# Antibody Fv variants against a putative bacterial inner membrane protein

The target is a putative inner membrane protein from bacteria: MTTPCFRYQWDAAKALANRRKHGVSFDVAVGVFRDPLALTIADPAHSETEERWITLGVVPETGLLVVVHTWAEWSENEIDVRMISARRASRREQRDYEGGDL

The starting Fv, numbered sequentially along each chain (H: heavy, L: light, with target residues unprefixed), is: VH: QVQLVQSGAEVKKPGASVKVSCKASGYTPILSTTHWVRQAPGQGLEWMGRIRVYYNYIKYAPRLQDRVTMTRDTSTSTVYMELSSLRSEDTAVYYCARSDPYGKEYWGQGTTVTVSS VL: DVVMTQSPLSLPVTLGQPASISCKSSQSLLLLERNNLLNWFQQRPGQSPRRLIYEASKRASGVPDRFSGSGSGTDFTLKISRVEAEDVGVYYCMQGYGAPHTFGQGTRLEIK

Here is the predicted structure of the unmutated complex.
Amino acid sequence: MTTPCFRYQWDAAKALANRRKHGVSFDVAVGVFRDPLALTIADPAHSETEERWITLGVVPETGLLVVVHTWAEWSENEIDVRMISARRASRREQRDYEGGDL
Amino acid sequence: QVQLVQSGAEVKKPGASVKVSCKASGYTPILSTTHWVRQAPGQGLEWMGRIRVYYNYIKYAPRLQDRVTMTRDTSTSTVYMELSSLRSEDTAVYYCARSDPYGKEYWGQGTTVTVSS
Amino acid sequence: DVVMTQSPLSLPVTLGQPASISCKSSQSLLLLERNNLLNWFQQRPGQSPRRLIYEASKRASGVPDRFSGSGSGTDFTLKISRVEAEDVGVYYCMQGYGAPHTFGQGTRLEIK
Repeated sequence: MTTPCFRYQWDAAKALANRRKHGVSFDVAVGVFRDPLALTIADPAHSETEERWITLGVVPETGLLVVVHTWAEWSENEIDVRMISARRASRREQRDYEGGDL
Repeated sequence: QVQLVQSGAEVKKPGASVKVSCKASGYTPILSTTHWVRQAPGQGLEWMGRIRVYYNYIKYAPRLQDRVTMTRDTSTSTVYMELSSLRSEDTAVYYCARSDPYGKEYWGQGTTVTVSS
Repeated sequence: DVVMTQSPLSLPVTLGQPASISCKSSQSLLLLERNNLLNWFQQRPGQSPRRLIYEASKRASGVPDRFSGSGSGTDFTLKISRVEAEDVGVYYCMQGYGAPHTFGQGTRLEIK
């Protein structure tokens, strides 16, 4: 078993729109994937055309974020992640993070 | 296809330790979690803890946390559970189970641990 | 700890008839206002457990469609539409919301 290699990507126009709408840059938001306590679940609203995921995780200095993304493991240790949206978690989502443990 | 193969049955005396292995064959997703669950004879299922293998992040059941240790060996795709200070009530079948975010779940065959004087 | 309470604990059923098992949790299992983290397991005599249902209502791969799960929040039900001889065993609900993960006491299904 070798250390996974993550590749993050996104549409630059969507990243800018996300920053304007939510005040969160995708460069910062990828930090959720380094949170060992992150919660990741499938996003059923988009399951038929594109497999999307929701990750709830803490980024140092930014706090708890909700990130919608793709996740493609095209080899055992190589993962492509495309960022779709990122925002700060609500109070209810904070409680889920503190209480949930998948 | 994934299979979880556990180490063989063990007979131990009270006060000893036991270390059970759980080897995964096949692909292991980064977000997978391996759980340990035990079942005393004629009893229900008891969750002992889990390890998020990629992160080496471990949570133990509070009732057992001072006696249980979980570790991993990434080079062999193996997770270990060690239970120390064994008592007769630790006699059980010990299962490893792996879940992943894709909805798949796999169980090992079980390892019988008998604690007797 | 989240307490999981099953009923009934013993369930004799006639072949071909429906069966229903209730599971209640001491707190909500709803994650992110969308996913109920309730699992149902079957353990046949002498075998490892296997998952039948995850996220309250999703059937695991290879599970016959006569098994269905329903419920939300704290109240959950497993149904078997027509019991077959191979369904004999013990059924457990388990909450996957938070550690320590906890099981119900089990429901023993038997053919009468």

The structures and binding effects described here are model predictions, and experiments might show something different.

## 1. H:L31W/H:R52F

With H:L31W in CDR-H1 and H:R52F in CDR-H2, this mutant comes out far behind the starting Fv in the prediction. The leucine rests against T40 and W71, while the arginine forms a salt bridge with D101 and hydrogen bonds to the backbone of P36 and A38. Phenylalanine cannot make those polar interactions, and tryptophan may crowd the leucine's site. The mutant cannot be placed reliably on the target, and the share of each substitution is unknown. The starting Fv remains the template, the design from which each new mutant is made and against which it is judged.

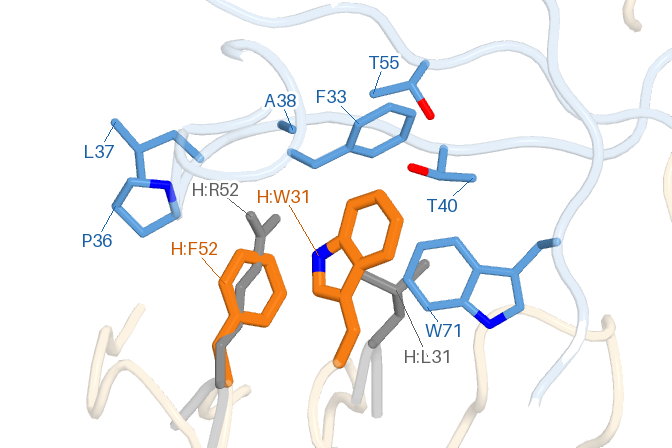
H:L31W/H:R52F near P36, A38, T40 and W71, with old side chains in gray, new ones in orange and target residues in blue. These views use one predicted model apiece and draw its polar contacts as dashes; only those that persist from model to model count as bonds in the text.

## 2. L:L32W

The predicted effect of L:L32W, in CDR-L1, is strongly negative. The leucine lies against strand residue I41 and helix residues E93 and D96, and its backbone hydrogen-bonds to D96. No dependable binding geometry emerges with tryptophan. A plausible reading is that the indole ring is too large for the space between strand and helix. The template keeps its leucine.

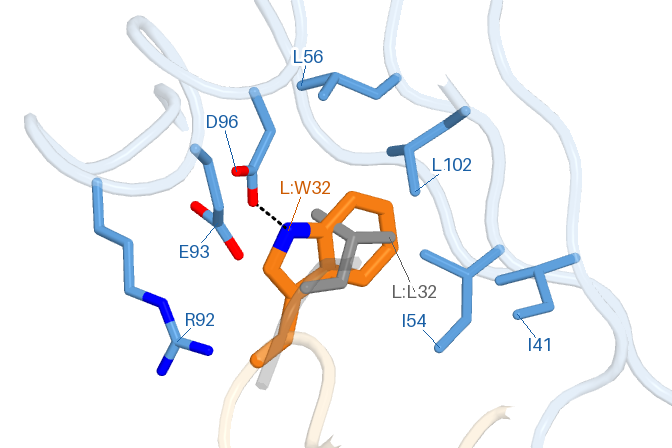
L:L32W among target residues I41, I54, E93 and D96.

## 3. L:L31H

One position earlier in the loop, L:L31H comes out far behind in the prediction. L:L31 makes a packing contact with D96. Histidine might seem a suitable neighbor for an aspartate, but it is mostly uncharged at neutral pH, and its flat, polar ring may fit poorly where a branched hydrocarbon sits. The mutant's position on the target is too uncertain to confirm this, and the template is unchanged.

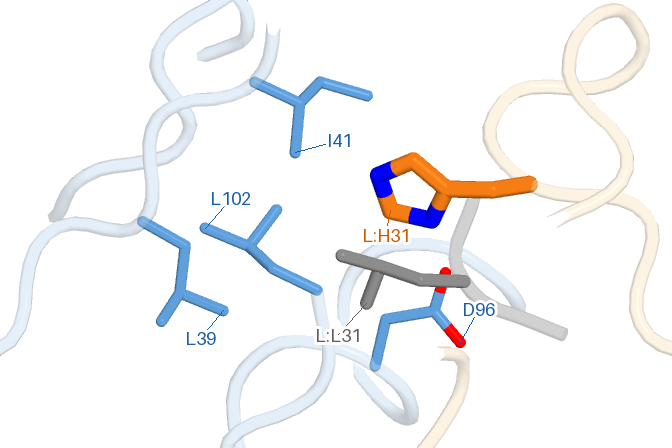
L:L31H with target residues L39, I41, D96 and L102.

## 4. L:G98D

In CDR-L3, L:G98D has a large negative predicted effect. The glycine only grazes G99, G100 and D101 in the target's C-terminal tail, and the mutant yields no trustworthy complex. Aspartate adds both bulk and a negative charge near D101, and it restricts the backbone more than glycine does. Any of these could be responsible. The glycine is retained.

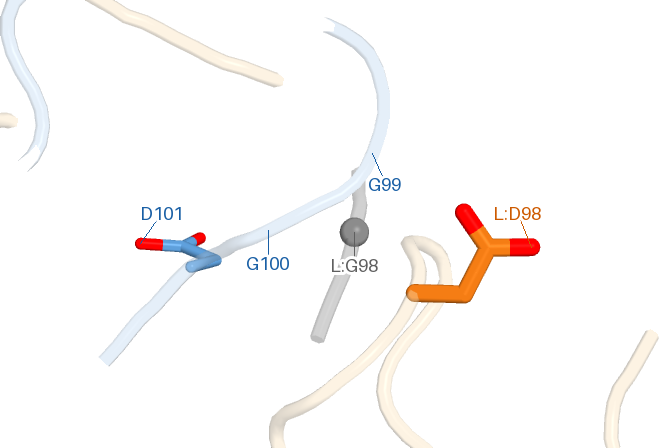
L:G98D beside target residues G99, G100 and D101.

## 5. H:I30D

The CDR-H1 mutant H:I30D falls far behind the template in the prediction and is set aside. The isoleucine occupies a hydrophobic patch formed by P4, W71 and I79, while its backbone hydrogen-bonds to E73. The aspartate's contacts cannot be assigned with confidence. Burying a carboxylate in this patch, close to the acidic E73, would probably strip it of water without supplying a compensating partner.

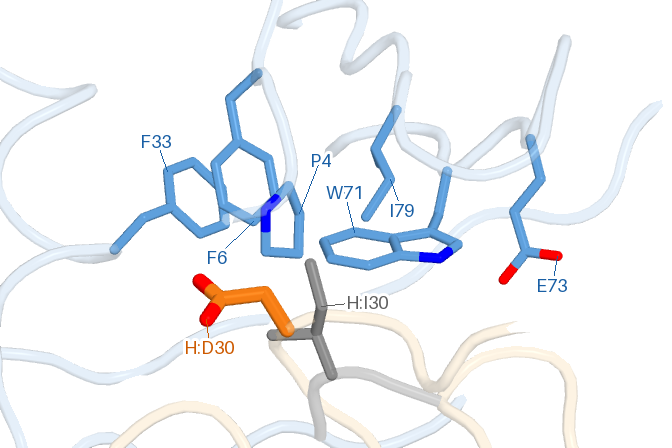
H:I30D amid target residues P4, W71, E73 and I79.

## 6. H:R52K/L:E33G

Pairing H:R52K in CDR-H2 with L:E33G in CDR-L1 gives a positive predicted effect, and this mutant becomes the template. The lysine hydrogen-bonds to the backbone of L102, replacing the arginine's links to P36, A38 and D101. The glycine gives up the glutamate's packing and salt bridge with R92 and makes no persistent contact of its own. Nearby, L:Y97 settles against D96, while L:L32 loses contact with I41.

The contacts alone do not explain the gain. Exposed salt bridges often contribute little, and glycine may let CDR-L1 relax, but neither substitution can be credited separately.

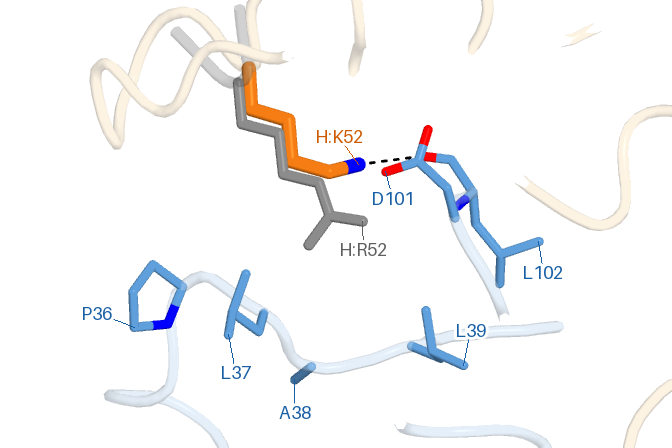
H:R52K with target residues P36, A38, D101 and L102.

## 7. L:Y97R

L:Y97R, in CDR-L3, comes out behind the new template in the prediction. The tyrosine lies along D96, G99 and G100, hydrogen-bonds to D96, and shares a backbone-to-backbone hydrogen bond with D101. Arginine trades all this for a salt bridge with D96. Elsewhere, H:R50 gains a hydrogen bond to the L102 backbone and L:L32 gains packing against D96. These additions apparently do not make up for the ring's fit along the glycine-rich tail, so tyrosine stays.

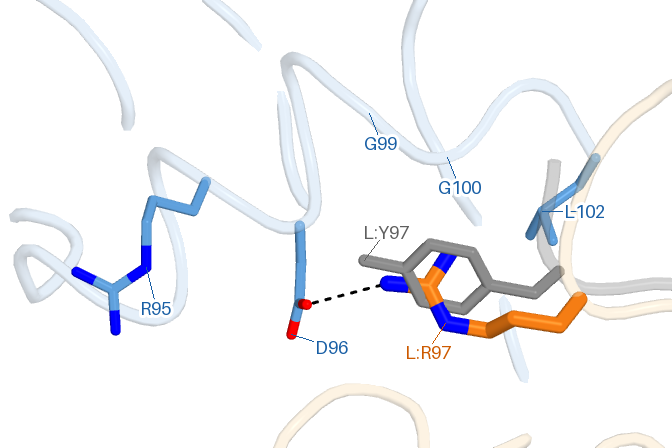
L:Y97R alongside target residues R95, D96, G99 and G100.

## 8. L:L37V

The predicted effect of L:L37V, in CDR-L1, is essentially neutral. The template's leucine only brushes I41 and L102. The shorter valine makes a definite contact with L102, and L:L32 gains packing against I41 and D96. The site seems to accept either aliphatic side chain, and the added contacts bring no clear advantage. The substitution is not carried forward.

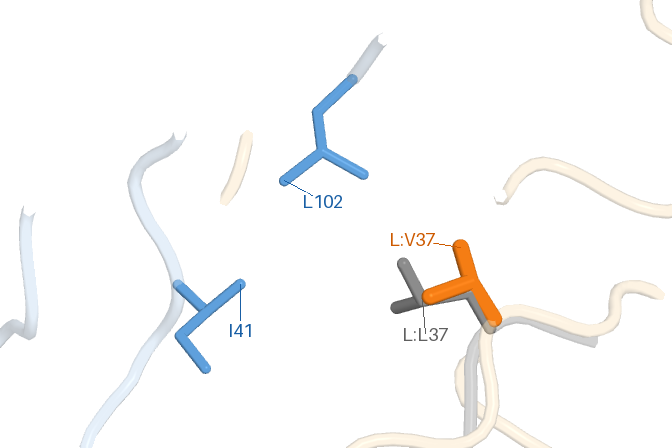
L:L37V near target residues I41 and L102.

## 9. L:A99Y

For the CDR-L3 substitution L:A99Y, the predicted effect is large and negative. The alanine sits directly against D101, whereas the tyrosine mutant has no well-defined placement on the target. A space that suits a methyl group may be unable to hold a phenol ring without displacing the target's tail. Alanine remains in the template.

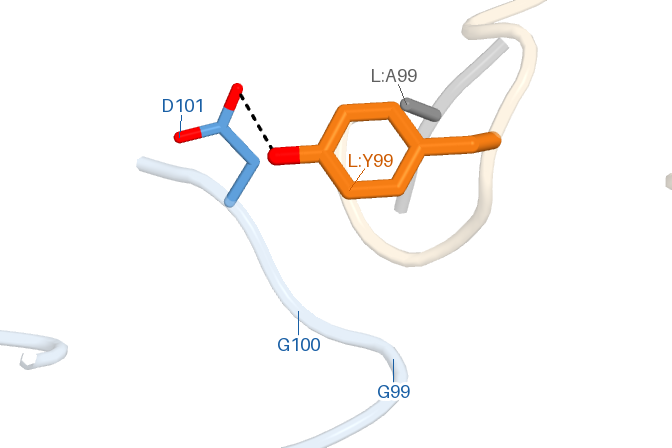
L:A99Y next to target residues G99, G100 and D101.

## 10. L:Y97T

L:Y97T leaves the mutant far behind in the prediction and is not adopted. The modelled complex is too uncertain to show what survives of the tyrosine's contacts with D96 and G99 to D101. Threonine keeps a hydroxyl group but has neither the reach nor the broad face of tyrosine. Arginine's smaller penalty here suggests that a long side chain able to reach D96 preserves part of the function.

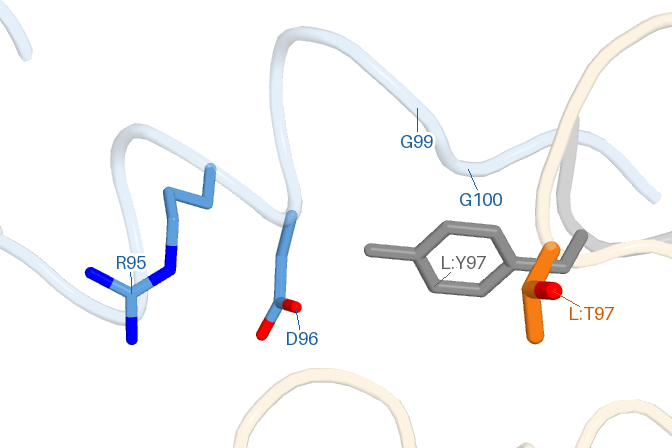
L:Y97T with target residues R95, D96, G99 and G100.

## 11. L:G98A

Adding a methyl group to CDR-L3 through L:G98A has a strongly negative predicted effect. Glycine's light contact with G99, G100 and D101 shrinks to a marginal one with G99, and neighboring L:Y97 loses its packing against D96. Since both alanine and aspartate fare badly, charge cannot be the whole explanation. More likely the loop needs glycine's backbone freedom or the close approach it permits. The template stands.

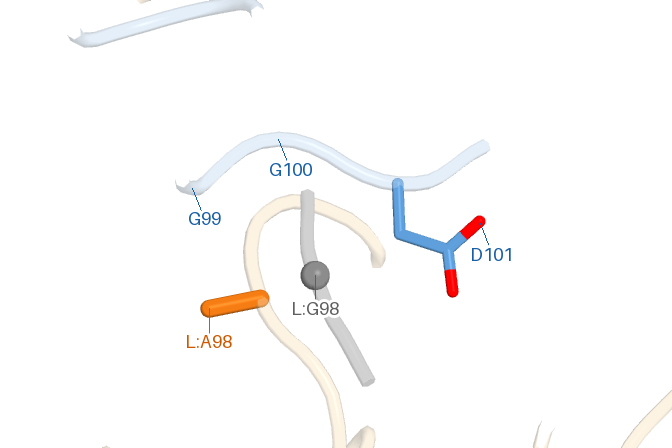
L:G98A and the target segment G99 to D101.

## 12. L:G96W

L:G96W, also in CDR-L3, comes out about level with the template in the prediction. The glycine has only glancing contact with D101 and L102. Tryptophan rests against L102, while in the other chain H:Y27 loses its packing against E73. Unlike L:G98, this glycine appears to have room beside it for a large side chain, although filling that room brings no net gain. The template keeps glycine.

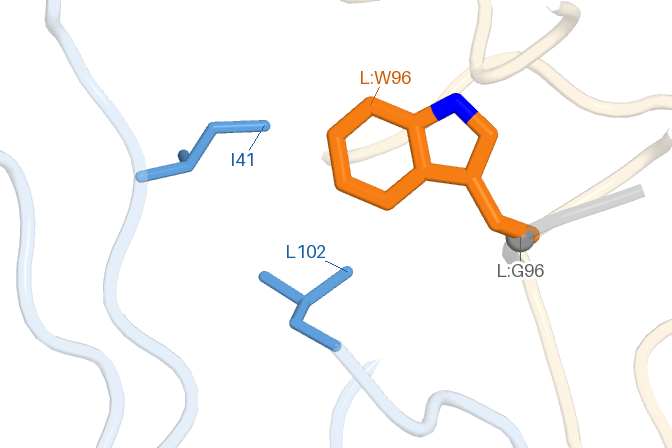
L:G96W beside target residues I41 and L102.

## 13. H:P101I

In CDR-H3, H:P101I comes out ahead in the prediction. Proline contacts W53, and isoleucine keeps that contact while also reaching T40. The branched hydrocarbon probably covers these strand residues more fully, and removing the proline ring may also free the loop's backbone. The gain comes despite the loss of a salt bridge between H:K59 and D101. The substitution joins H:R52K/L:E33G in the template.

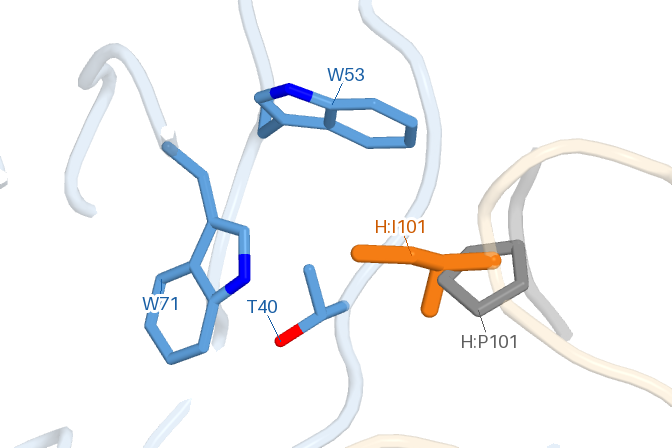
H:P101I with target residues T40, W53 and W71.

## 14. L:G96M/L:A99H

The predicted effect of the CDR-L3 pair L:G96M/L:A99H is strongly negative, and neither substitution is kept. Methionine only skims D101, where glycine lightly meets both D101 and L102. Histidine loses the alanine's packing against D101 and finds no stable partner, and L:H101 loses a hydrogen bond to D101. The tolerance of L:G96W and the penalty for L:A99Y cast suspicion on the histidine, but this mutant does not separate the two effects.

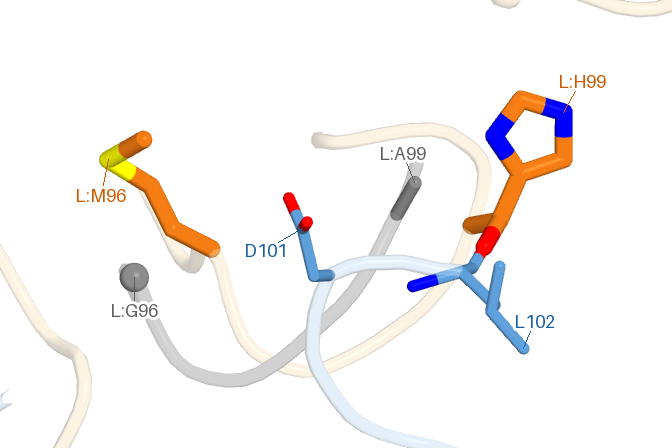
L:G96M/L:A99H near target residues D101 and L102.

## 15. L:L32N

With L:L32N in CDR-L1, the mutant comes out far behind in the prediction. In the current template, the leucine lies against E93 and D96 and hydrogen-bonds to D96 through its backbone. Asparagine is roughly similar in size but polar, and it gives no reliable arrangement of the complex. Taken with L:L32W, this suggests that the site needs both moderate size and nonpolar character. Leucine is retained.

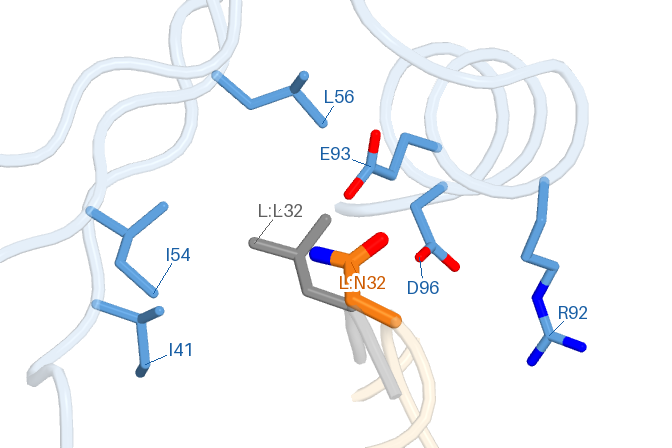
L:L32N, overlaid on the template's pose, with target residues I41, I54, E93 and D96.

## 16. L:N35V

L:N35V, in CDR-L1, has a positive predicted effect and enters the template. Both asparagine and valine contact I41, but valine meets this hydrophobic strand residue with hydrocarbon in place of a polar amide. Around it, L:L32 and L:R34 gain packing against I41, and L:L37 against L102. The benefit may therefore come from both a better chemical match and closer seating of the whole loop.

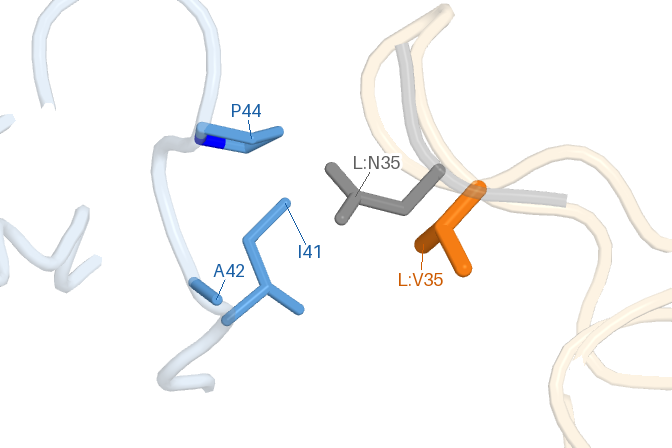
L:N35V alongside target residues I41, A42 and P44.

## The resulting design and what the target favors

The best design of the series carries H:R52K/H:P101I/L:E33G/L:N35V and comes out far ahead of the starting Fv in the prediction.

Its sequence is: VH: QVQLVQSGAEVKKPGASVKVSCKASGYTPILSTTHWVRQAPGQGLEWMGRIKVYYNYIKYAPRLQDRVTMTRDTSTSTVYMELSSLRSEDTAVYYCARSDIYGKEYWGQGTTVTVSS VL: DVVMTQSPLSLPVTLGQPASISCKSSQSLLLLGRVNLLNWFQQRPGQSPRRLIYEASKRASGVPDRFSGSGSGTDFTLKISRVEAEDVGVYYCMQGYGAPHTFGQGTRLEIK

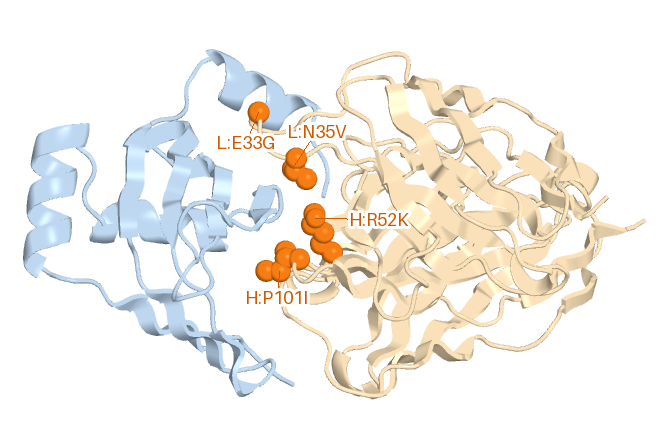
The whole final complex, with the target in pale blue, the Fv in pale orange and the side chains that differ from the start as orange spheres.

The predictions favor medium-sized aliphatic side chains over the target's strands and adjoining hydrophobic surface. H:I30 meets P4, W71 and I79, H:I101 covers T40 and W53, and L:L32 and L:V35 gather around I41. Beside them, leucine is preferred to histidine at L:31.

Along D96 and the C-terminal tail, they favor a closely fitted CDR-L3, with tyrosine at L:97, glycine at L:98 and the small alanine at L:99. H:R50 and L:H101 supply polar partners for D101, and H:Y27, H:Y55 and H:Y102 add packing and hydrogen bonds elsewhere, though none of these positions is varied here. Lysine at H:52 and glycine at L:33 are favored as a pair, while valine at L:37 and tryptophan at L:96 are merely tolerated.

The changes to avoid, according to the predictions, are a negative charge at H:30, a polar or oversized residue at L:32, replacement of the ring at L:97, and added bulk at L:98 or L:99. On this surface, shape and nonpolar fit appear to be better guides to predicted binding than the gain or loss of a salt bridge.